Designing a nanobody against bacterial glutaredoxin

The surface this nanobody covers on bacterial glutaredoxin is built from helices and loops. Part of it is nonpolar, made of phenylalanine, proline and alanine, and part is polar, with several positively charged arginines.

Target sequence: MTQELVLYQFPACPFCQRVLRQIEQLDLDIELRDTRRDPEARQELQQGGGRTMVPCLRITKDDGSVEWMYESEDINRFLVSRYGNRG

Starting nanobody: QVQLVESGGGLVQPGGSLRLSCAASGFTGYKGYEDFEGWFRQAPGQGLEAVAAIFWYHGNIYYADSVKGRFTISRDNSKNTLYLQMNSLRAEDTAVYYCAAFLTDIYDPLKYDDYWGQGTLVTVSS

Here is the predicted structure of the unmutated complex.
């Protein structure tokens, strides 16, 4: 369901913690890549997104195209809009 | 080698103030664009929360929403000391507070160093 989303982060990163808290609040199951522990994750982020800044959300769309979304505020807005309660 | 030593914790009444200090030794500056230093806390039964941080290169400052307007992070570069001024303290601010520094190796982007102090207890209670 949320396999189209991958979050590049590290646990102690302050802005990453804002995104991780939002993921928990929405009860989402998003793959996490630790860019400080896993050198492949850091390389993926640099090559795909163009920067090694975290947090970064990788979004794989239905047509197979990939978006790299930076900035914790933008990421949280996206998550709430897509997966939030729309009652 | 880098060492961080916190001080300034203690028992304080709600509405009171404390100033935490973190004296650093053994490092000569920050190397990476995203390197930062800051304060973290862990309350009983809670995970580790980033409280405030200074990102060295561009000067950005982070505050957790729960402390904005009450806490101020600052640095005295001549003493290599990081401070956290905590005002209008509340019971929910009770925690062990840690200072930390997070550095990326400028020559090997797969290497990084994170340094933590030992923690100082802050108790806000009547």
């Amino acid at each position: 369901m949320t396999q189209e989303l991958v979050l590049y982060q590290f646990p102690a990163c302050p802005f990453c913690q804002r995104v991780l808290r939002q993921i928990e609040q929405l009860d989402l199951d998003i793959e996490l890549r630790d860019t400080r522990r896993d050198p492949e994750a850091r390389q993926e982020l640099q090559q795909g997104g163009g920067r090694t800044m975290v947090p970064c959300l990788r979004i794989t769309k239905d047509d197979g195209s990939v978006e790299w979304m930076y900035e914790s505020e933008d990421i949280n807005r996206f998550l709430v809009s897509r997966y939030g309660n729309r009652g | 080698q880098v060492q961080l030593v916190e001080s300034g914790g203690g028992l304080v009444q709600p509405g009171g103030s404390l100033r935490l200090s973190c004296a650093a030794s053994g490092f000569t500056g920050y190397k990476g664009y995203e390197d930062f230093e800051g304060w973290f806390r862990q309350a009983p039964g809670q995970g580790l929360e980033a409280v405030a941080a200074i990102f060295w290169y561009h000067g950005n400052i982070y505050y957790a929403d729960s402390v904005k307007g009450r806490f101020t992070i600052s640095r005295d570069n001549s003493k290599n000391t990081l401070y956290l001024q905590m005002n209008s303290l509340r019971a929910e601010d009770t925690a062990v507070y840690y200072c930390a520094a997070f550095l990326t190796d400028i020559y090997d982007p797969l290497k990084y160093d994170d340094y933590w102090g030992q923690g100082t207890l802050v108790t806000v209670s009547s």

Every structure and binding outcome here comes from a computational prediction, and none is measured. Residues are numbered sequentially along each chain, without an antibody numbering scheme.

At the start, the binder uses its three variable loops, CDR1, CDR2 and CDR3, along with part of its framework. Together they cover the target's nonpolar Phe10, Ala12, Pro14 and Phe15, and reach its Gln17, Arg18, Arg36, Arg42 and Met53. Each new design is made from the best design so far and compared with it.

1. The binder's Tyr33, in CDR1, has no stable contact with the target. Is predicted binding lower or higher after Y33P? Result: Higher, and the edit is kept. Pro33 makes no stable contact either, but its neighbour Glu34 now rests against target Thr52 and hydrogen bonds to both Thr52 and the backbone of target Met53. Proline restricts the backbone, so it may hold the loop in a shape that presents Glu34 well.

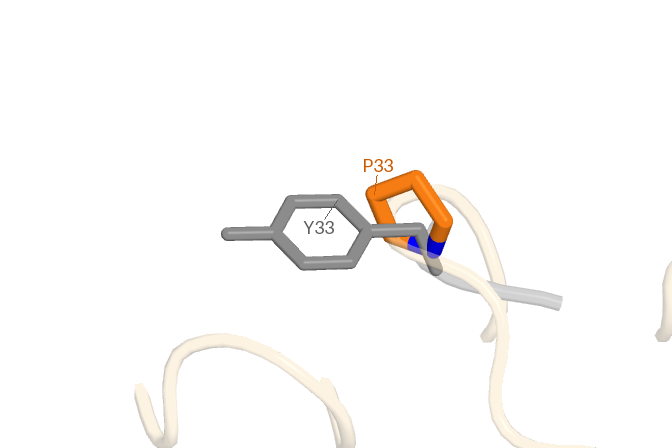
Y33P, with no target residue near enough to draw; close-ups show the old side chain in gray, the new in orange and target residues in blue. Each close-up shows one of several predicted models, with close polar atoms joined by dashes; only those that persist from model to model count as bonds in the text.

2. The binder's Glu34, in CDR1, forms a salt bridge with target Arg42 besides its contacts with Thr52 and Met53. Does the E34R variant outperform the best design so far at binding? Result: No, it is predicted to underperform. Arg34 still hydrogen bonds to target Thr52 and lies against Met53, but the salt bridge is gone and contacts shift elsewhere. Placing a positive charge near target Arg42 is a likely cost.

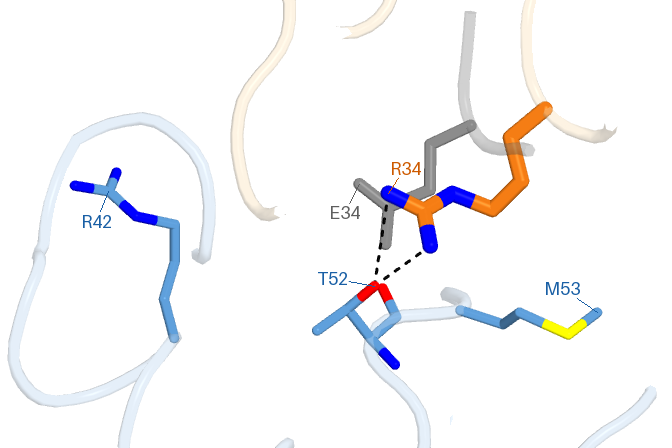
E34R with target Arg42, Thr52 and Met53.

3. The binder's Phe36, also in CDR1, lies against target Phe10 and Pro14. How would F36V change the interaction with the target? Result: It is predicted to weaken it greatly. No reliable bound arrangement emerges, so there are no new contacts to inspect. Valine is nonpolar too, but probably too short to fill the space the ring occupies.

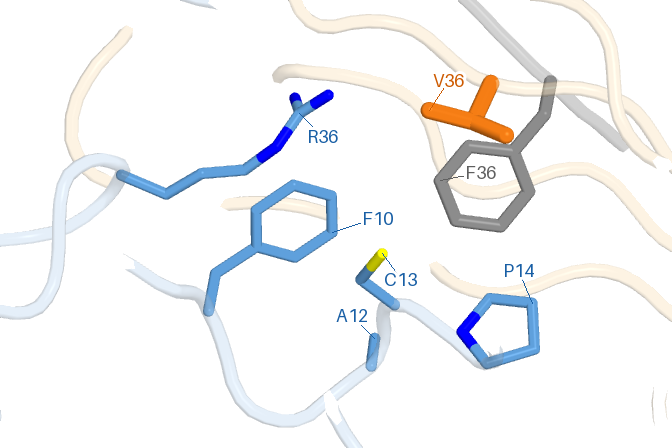
F36V with target Phe10, Ala12, Cys13, Pro14 and Arg36.

4. The binder's Leu103, in CDR3, only grazes target Arg36. Is predicted binding lower or higher after L103G? Result: Neither; it is essentially the same, and Leu103 stays. Gly103 hydrogen bonds to target Arg36 through its backbone. The leucine side chain may contribute little, or the new bond may offset its loss.

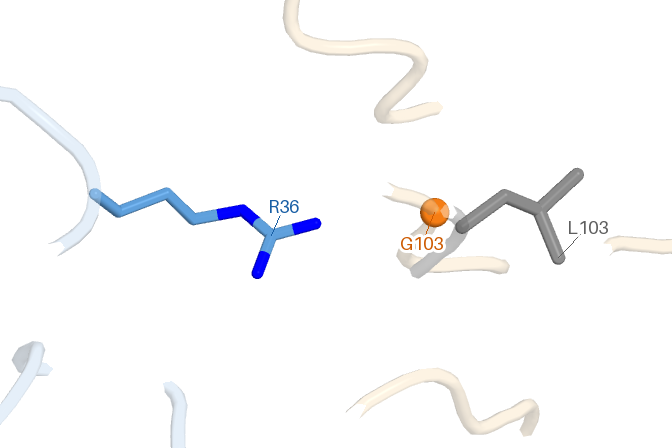
L103G with target Arg36.

5. The binder's Phe36 meets target Phe10 and Pro14, while its Tyr62, in CDR2, meets target Pro14, Phe15 and Arg18. Does F36Y/Y62F outperform the best design so far? Result: No, its predicted binding is weaker. The binder cannot be placed on the target with confidence. One ring gains a hydroxyl and the other loses one, and either change could be responsible.

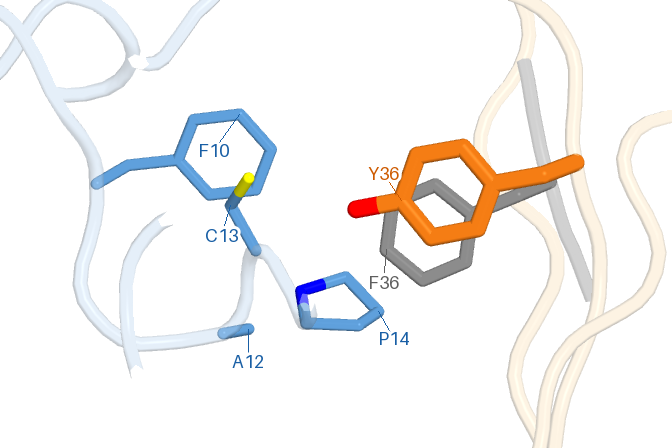
F36Y with target Phe10, Ala12, Cys13 and Pro14.

6. The binder's Leu110, in CDR3, rests against target Arg42 and Gln43, and its Phe36 against target Phe10 and Pro14. How would F36Y/L110G change the interaction? Result: It would be expected to weaken it greatly. No convincing complex is found. Glycine removes a contacting side chain and may loosen the loop, while tyrosine brings a polar group to a nonpolar patch, but the two effects cannot be separated.

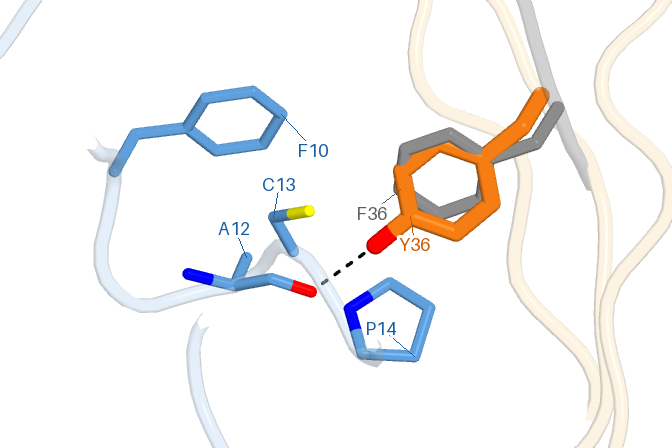
F36Y beside target Phe10, Ala12, Cys13 and Pro14.

7. Now take the binder's Phe36, on target Phe10 and Pro14, together with its Leu103, at the edge of target Arg36. Is modelled binding lower or higher after F36Y/L103M? Result: Much lower. The binder's placement is again uncertain. All three designs containing F36Y fare worse, which suggests that the hydroxyl is poorly accommodated, although none tests that edit alone.

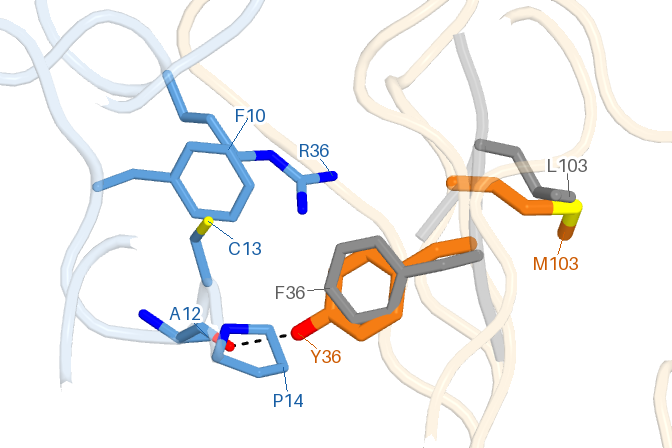
F36Y/L103M with target Phe10, Ala12, Cys13, Pro14 and Arg36.

8. Neither the binder's Thr28, in CDR1, nor its Asn60, in CDR2, keeps a contact with the target. Does T28S/N60T outperform the best design so far? Result: Yes, it is predicted to bind better, and both edits join Y33P. Thr60 now lies against target Phe15, while Ser28 makes no lasting contact and binder Glu34 loses its hydrogen bond to the backbone of target Met53. Threonine's methyl group suits an aromatic surface, making N60T the more obvious explanation, though its effect is not isolated.

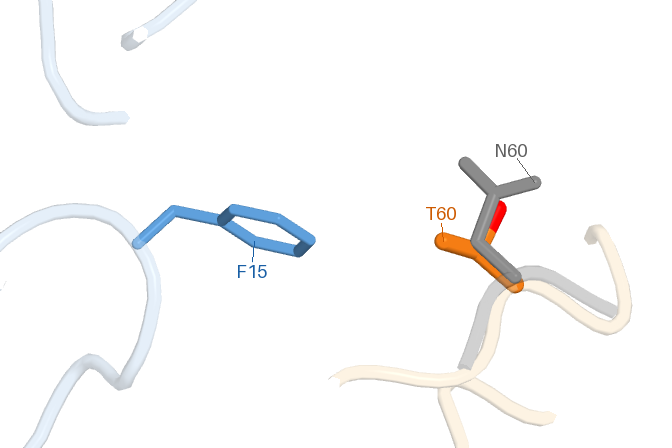
N60T with target Phe15.

9. In this updated binder, Glu34 still pairs with target Arg42, hydrogen bonds to Thr52 and touches Met53. How would E34R change the interaction here? Result: It is predicted to weaken it greatly. Arg34 only brushes target Thr52 and Met53. A few contacts appear elsewhere, but binder Phe102 leaves target Arg36, and binder Pro109 loses its backbone hydrogen bond to target Arg42. Charge reversal seems to disturb the fit well beyond the edited residue.

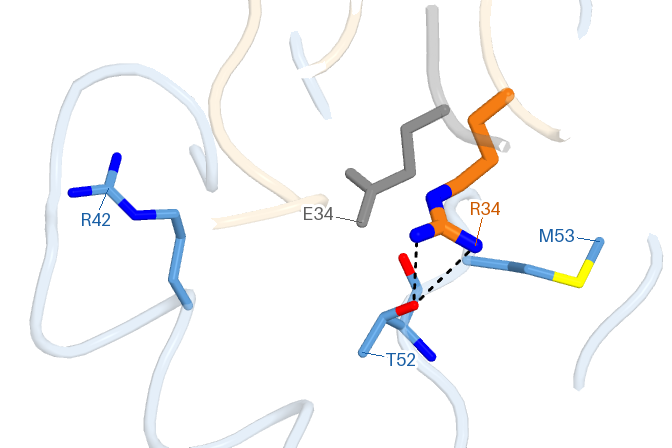
E34R beside target Arg42, Thr52 and Met53.

10. The binder's Phe36 still covers target Phe10 and Pro14. With T28S/N60T in place, is computed binding lower or higher after F36V? Result: Much lower. As before, no dependable complex emerges. The added contact at target Phe15 apparently cannot make up for losing this ring.

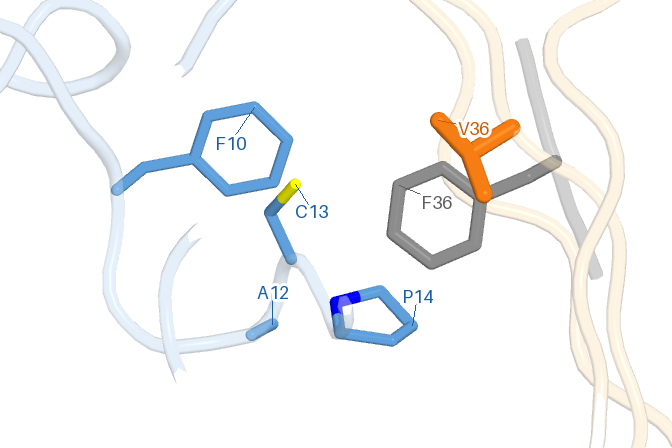
F36V with target Phe10, Ala12, Cys13 and Pro14.

11. The binder's Asp114, in CDR3, makes only glancing contact with target Arg36. Does the D114G variant outperform the best design so far? Result: No, it underperforms in the prediction. Gly114 has no stable contact. Other CDR3 residues gain interactions with target Arg36 and Arg37, but binder Pro109 and Leu110 lose contacts with target Arg42. The aspartate may help through its negative charge near the arginines, or by supporting the loop's shape.

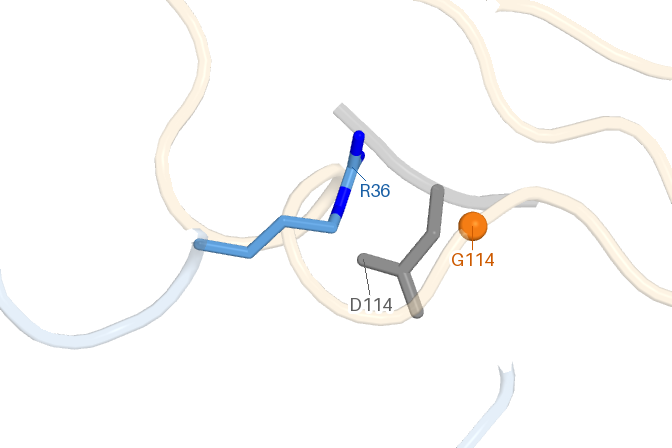
D114G with target Arg36.

12. The binder's Asp108, also in CDR3, has no lasting contact with the target. How would D108N change the interaction? Result: It likely wouldn't change it, according to the prediction, and Asp108 stays. Asn108 finds no partner either. Even against an arginine-rich surface, the value of a negative charge seems to depend on where it sits.

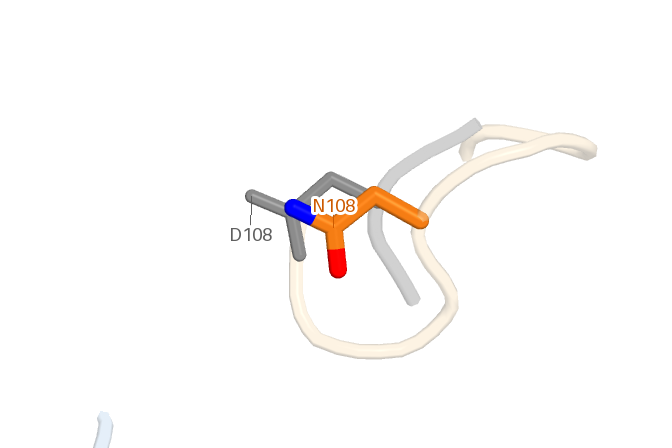
D108N, with no target residue close enough to draw.

13. The binder's Ile106 is another CDR3 residue without a stable target contact. Is predicted binding lower or higher after I106P? Result: Higher, and the edit is carried forward. Pro106 does not engage the target itself, but binder Pro109 and Leu110 now rest against target Gln46, and the Leu110 backbone hydrogen bonds to target Arg42. Binder Asp65 gives up a salt bridge with target Arg18, and binder Tyr112 a hydrogen bond to target Arg42. Proline plausibly settles CDR3 against the helix carrying Arg42 and Gln46.

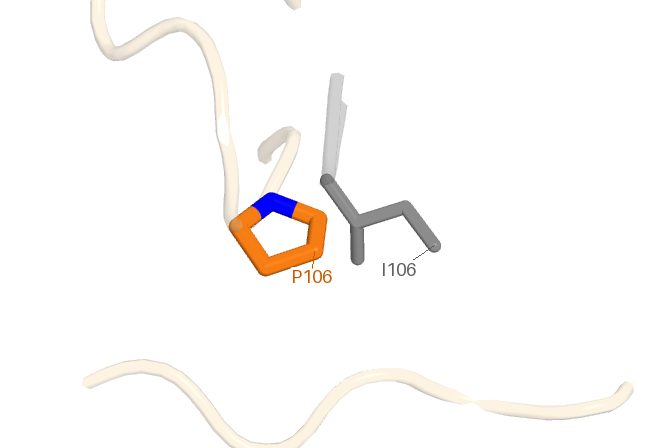
I106P, with the old binder laid onto the new pose and no target residue near enough to draw.

14. The binder's Asp114 now lies against target Arg36 and forms a salt bridge with it, while its Trp56, in CDR2, has no stable contact. Does W56L/D114E outperform the best design so far? Result: No, its predicted binding is far weaker. Neither new residue holds a contact, and binder Trp116 comes away from target Ala12. Glutamate keeps the charge, but its extra length may spoil the salt bridge's geometry. An indirect effect of W56L is also possible.

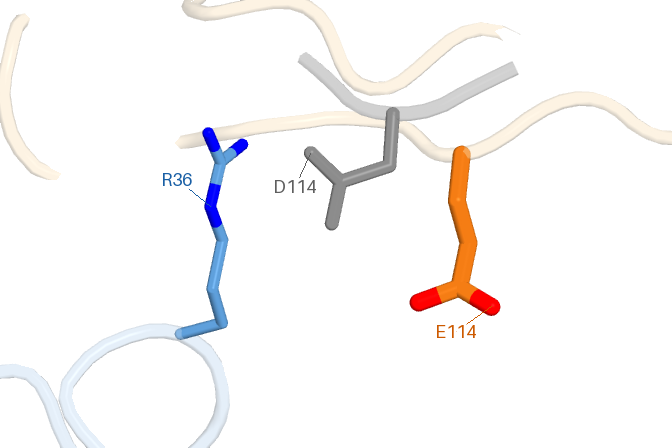
D114E with target Arg36.

15. The binder's Tyr30 and Gly32 sit in CDR1, neither in regular contact with the target. How would Y30D/G32F change the interaction? Result: It would be expected to weaken it. The new residues make no stable contacts. Binder Glu34 regains its hydrogen bond to the backbone of target Met53, but CDR3 loses packing against target Arg42 and Gln46. The contacts do not explain how these edits reach that other loop.

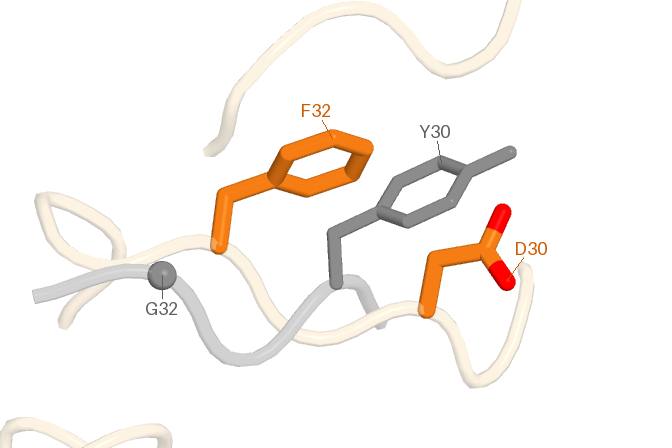
Y30D/G32F, with no target residue close enough to draw.

16. The binder's Glu34 retains its salt bridge with target Arg42 and its contacts with Thr52 and Met53. Is modelled binding lower or higher after E34F? Result: Much lower. Phe34 touches only target Met53, and CDR3 loses its contacts with target Gln46 and a hydrogen bond to the backbone of target Arg36. Since a neutral ring and a positive side chain both do worse here, glutamate's charge and compact polar fit probably matter.

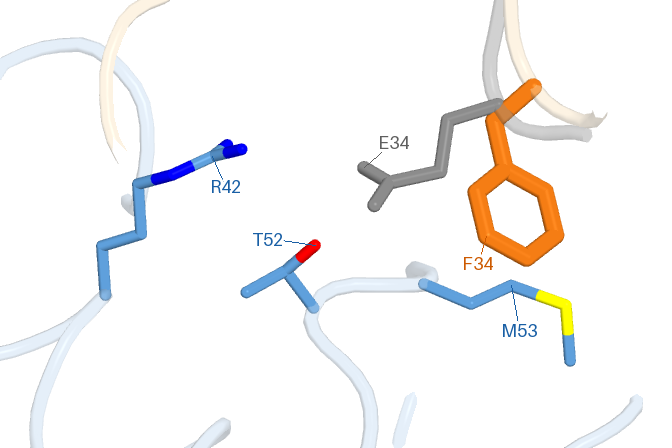
E34F with target Arg42, Thr52 and Met53.

17. The binder's Phe55, in CDR2, covers target Pro14 and Phe15, and its Phe102, in CDR3, covers target Phe10, Ala12 and Arg36. Does F55M/F102D outperform the best design so far? Result: No, it is predicted to fall far short. No bound arrangement can be trusted. Aspartate might seem a good partner for target Arg36, but burying its charge against Phe10 and Ala12 is probably costly. Losing the binder's Phe55 ring may also contribute.

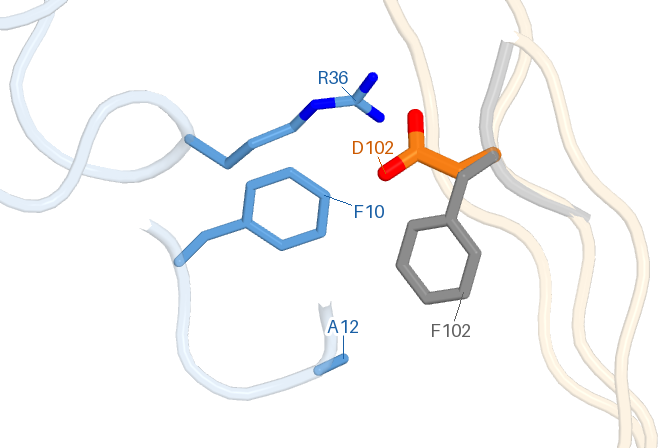
F102D, with the variant laid onto the earlier design's pose, beside target Phe10, Ala12 and Arg36.

18. The binder's Ala53, in CDR2, lightly touches target Pro14. How would A53H change the interaction? Result: It is predicted to weaken it greatly. The binder has no well-defined position on the target. Its Phe36, Ala50, Phe55 and Tyr62 already surround target Pro14 in the best design so far, so there is probably no room for a larger, polar histidine.

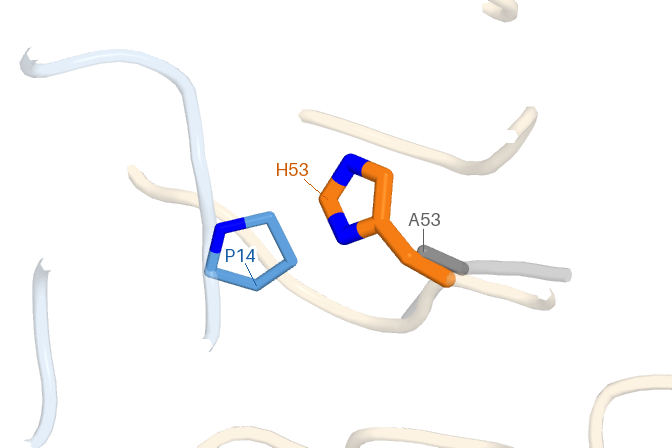
A53H with target Pro14.

The best design overall is design 13, which carries T28S/Y33P/N60T/I106P. It is predicted to bind far better than the starting nanobody, and its interface is modelled with confidence.

Final sequence: QVQLVESGGGLVQPGGSLRLSCAASGFSGYKGPEDFEGWFRQAPGQGLEAVAAIFWYHGTIYYADSVKGRFTISRDNSKNTLYLQMNSLRAEDTAVYYCAAFLTDPYDPLKYDDYWGQGTLVTVSS

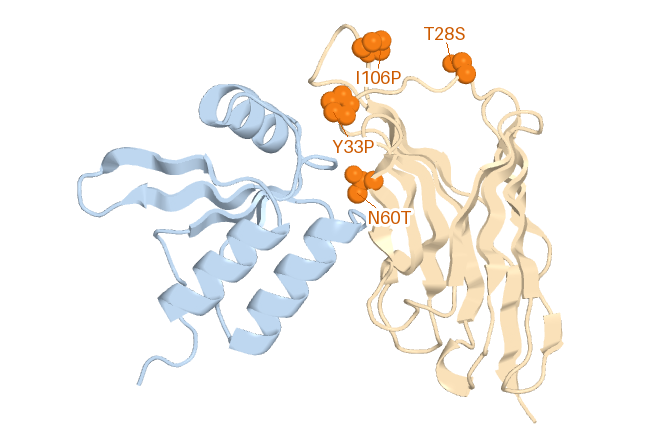
The whole final complex, with the target in pale blue, the binder in pale orange and the side chains that differ from the start as orange spheres.

So what does this target want from a binder? The predictions favor close nonpolar cover over target Phe10, Ala12, Pro14 and Phe15, supplied by the binder's Phe36, Phe55, Tyr62 and Phe102, with help from Thr60 and framework Phe40 and Trp116. The evidence is clearest for phenylalanine at binder position 36, since the rings at 55, 62 and 102 are changed only alongside other edits. Next to target Pro14, the small binder Ala53 is preferred to histidine.

On the polar side, the predictions favor precisely placed acids: binder Glu34 facing target Arg42 and Thr52, and binder Asp114 facing target Arg36. The binder's Pro109, Leu110 and Tyr112 together cover target Arg36, Arg42 and Gln46, while its framework backbone hydrogen bonds to target Gln17 and Arg18. Prolines at binder positions 33 and 106 are favored too, probably because they position nearby residues.

The changes to avoid, by these predictions, are shrinking the ring at binder position 36, crowding position 53, removing the negative charge at 34 or 114 and, less certainly, lengthening Asp114 or bringing polar groups onto the target's nonpolar patch.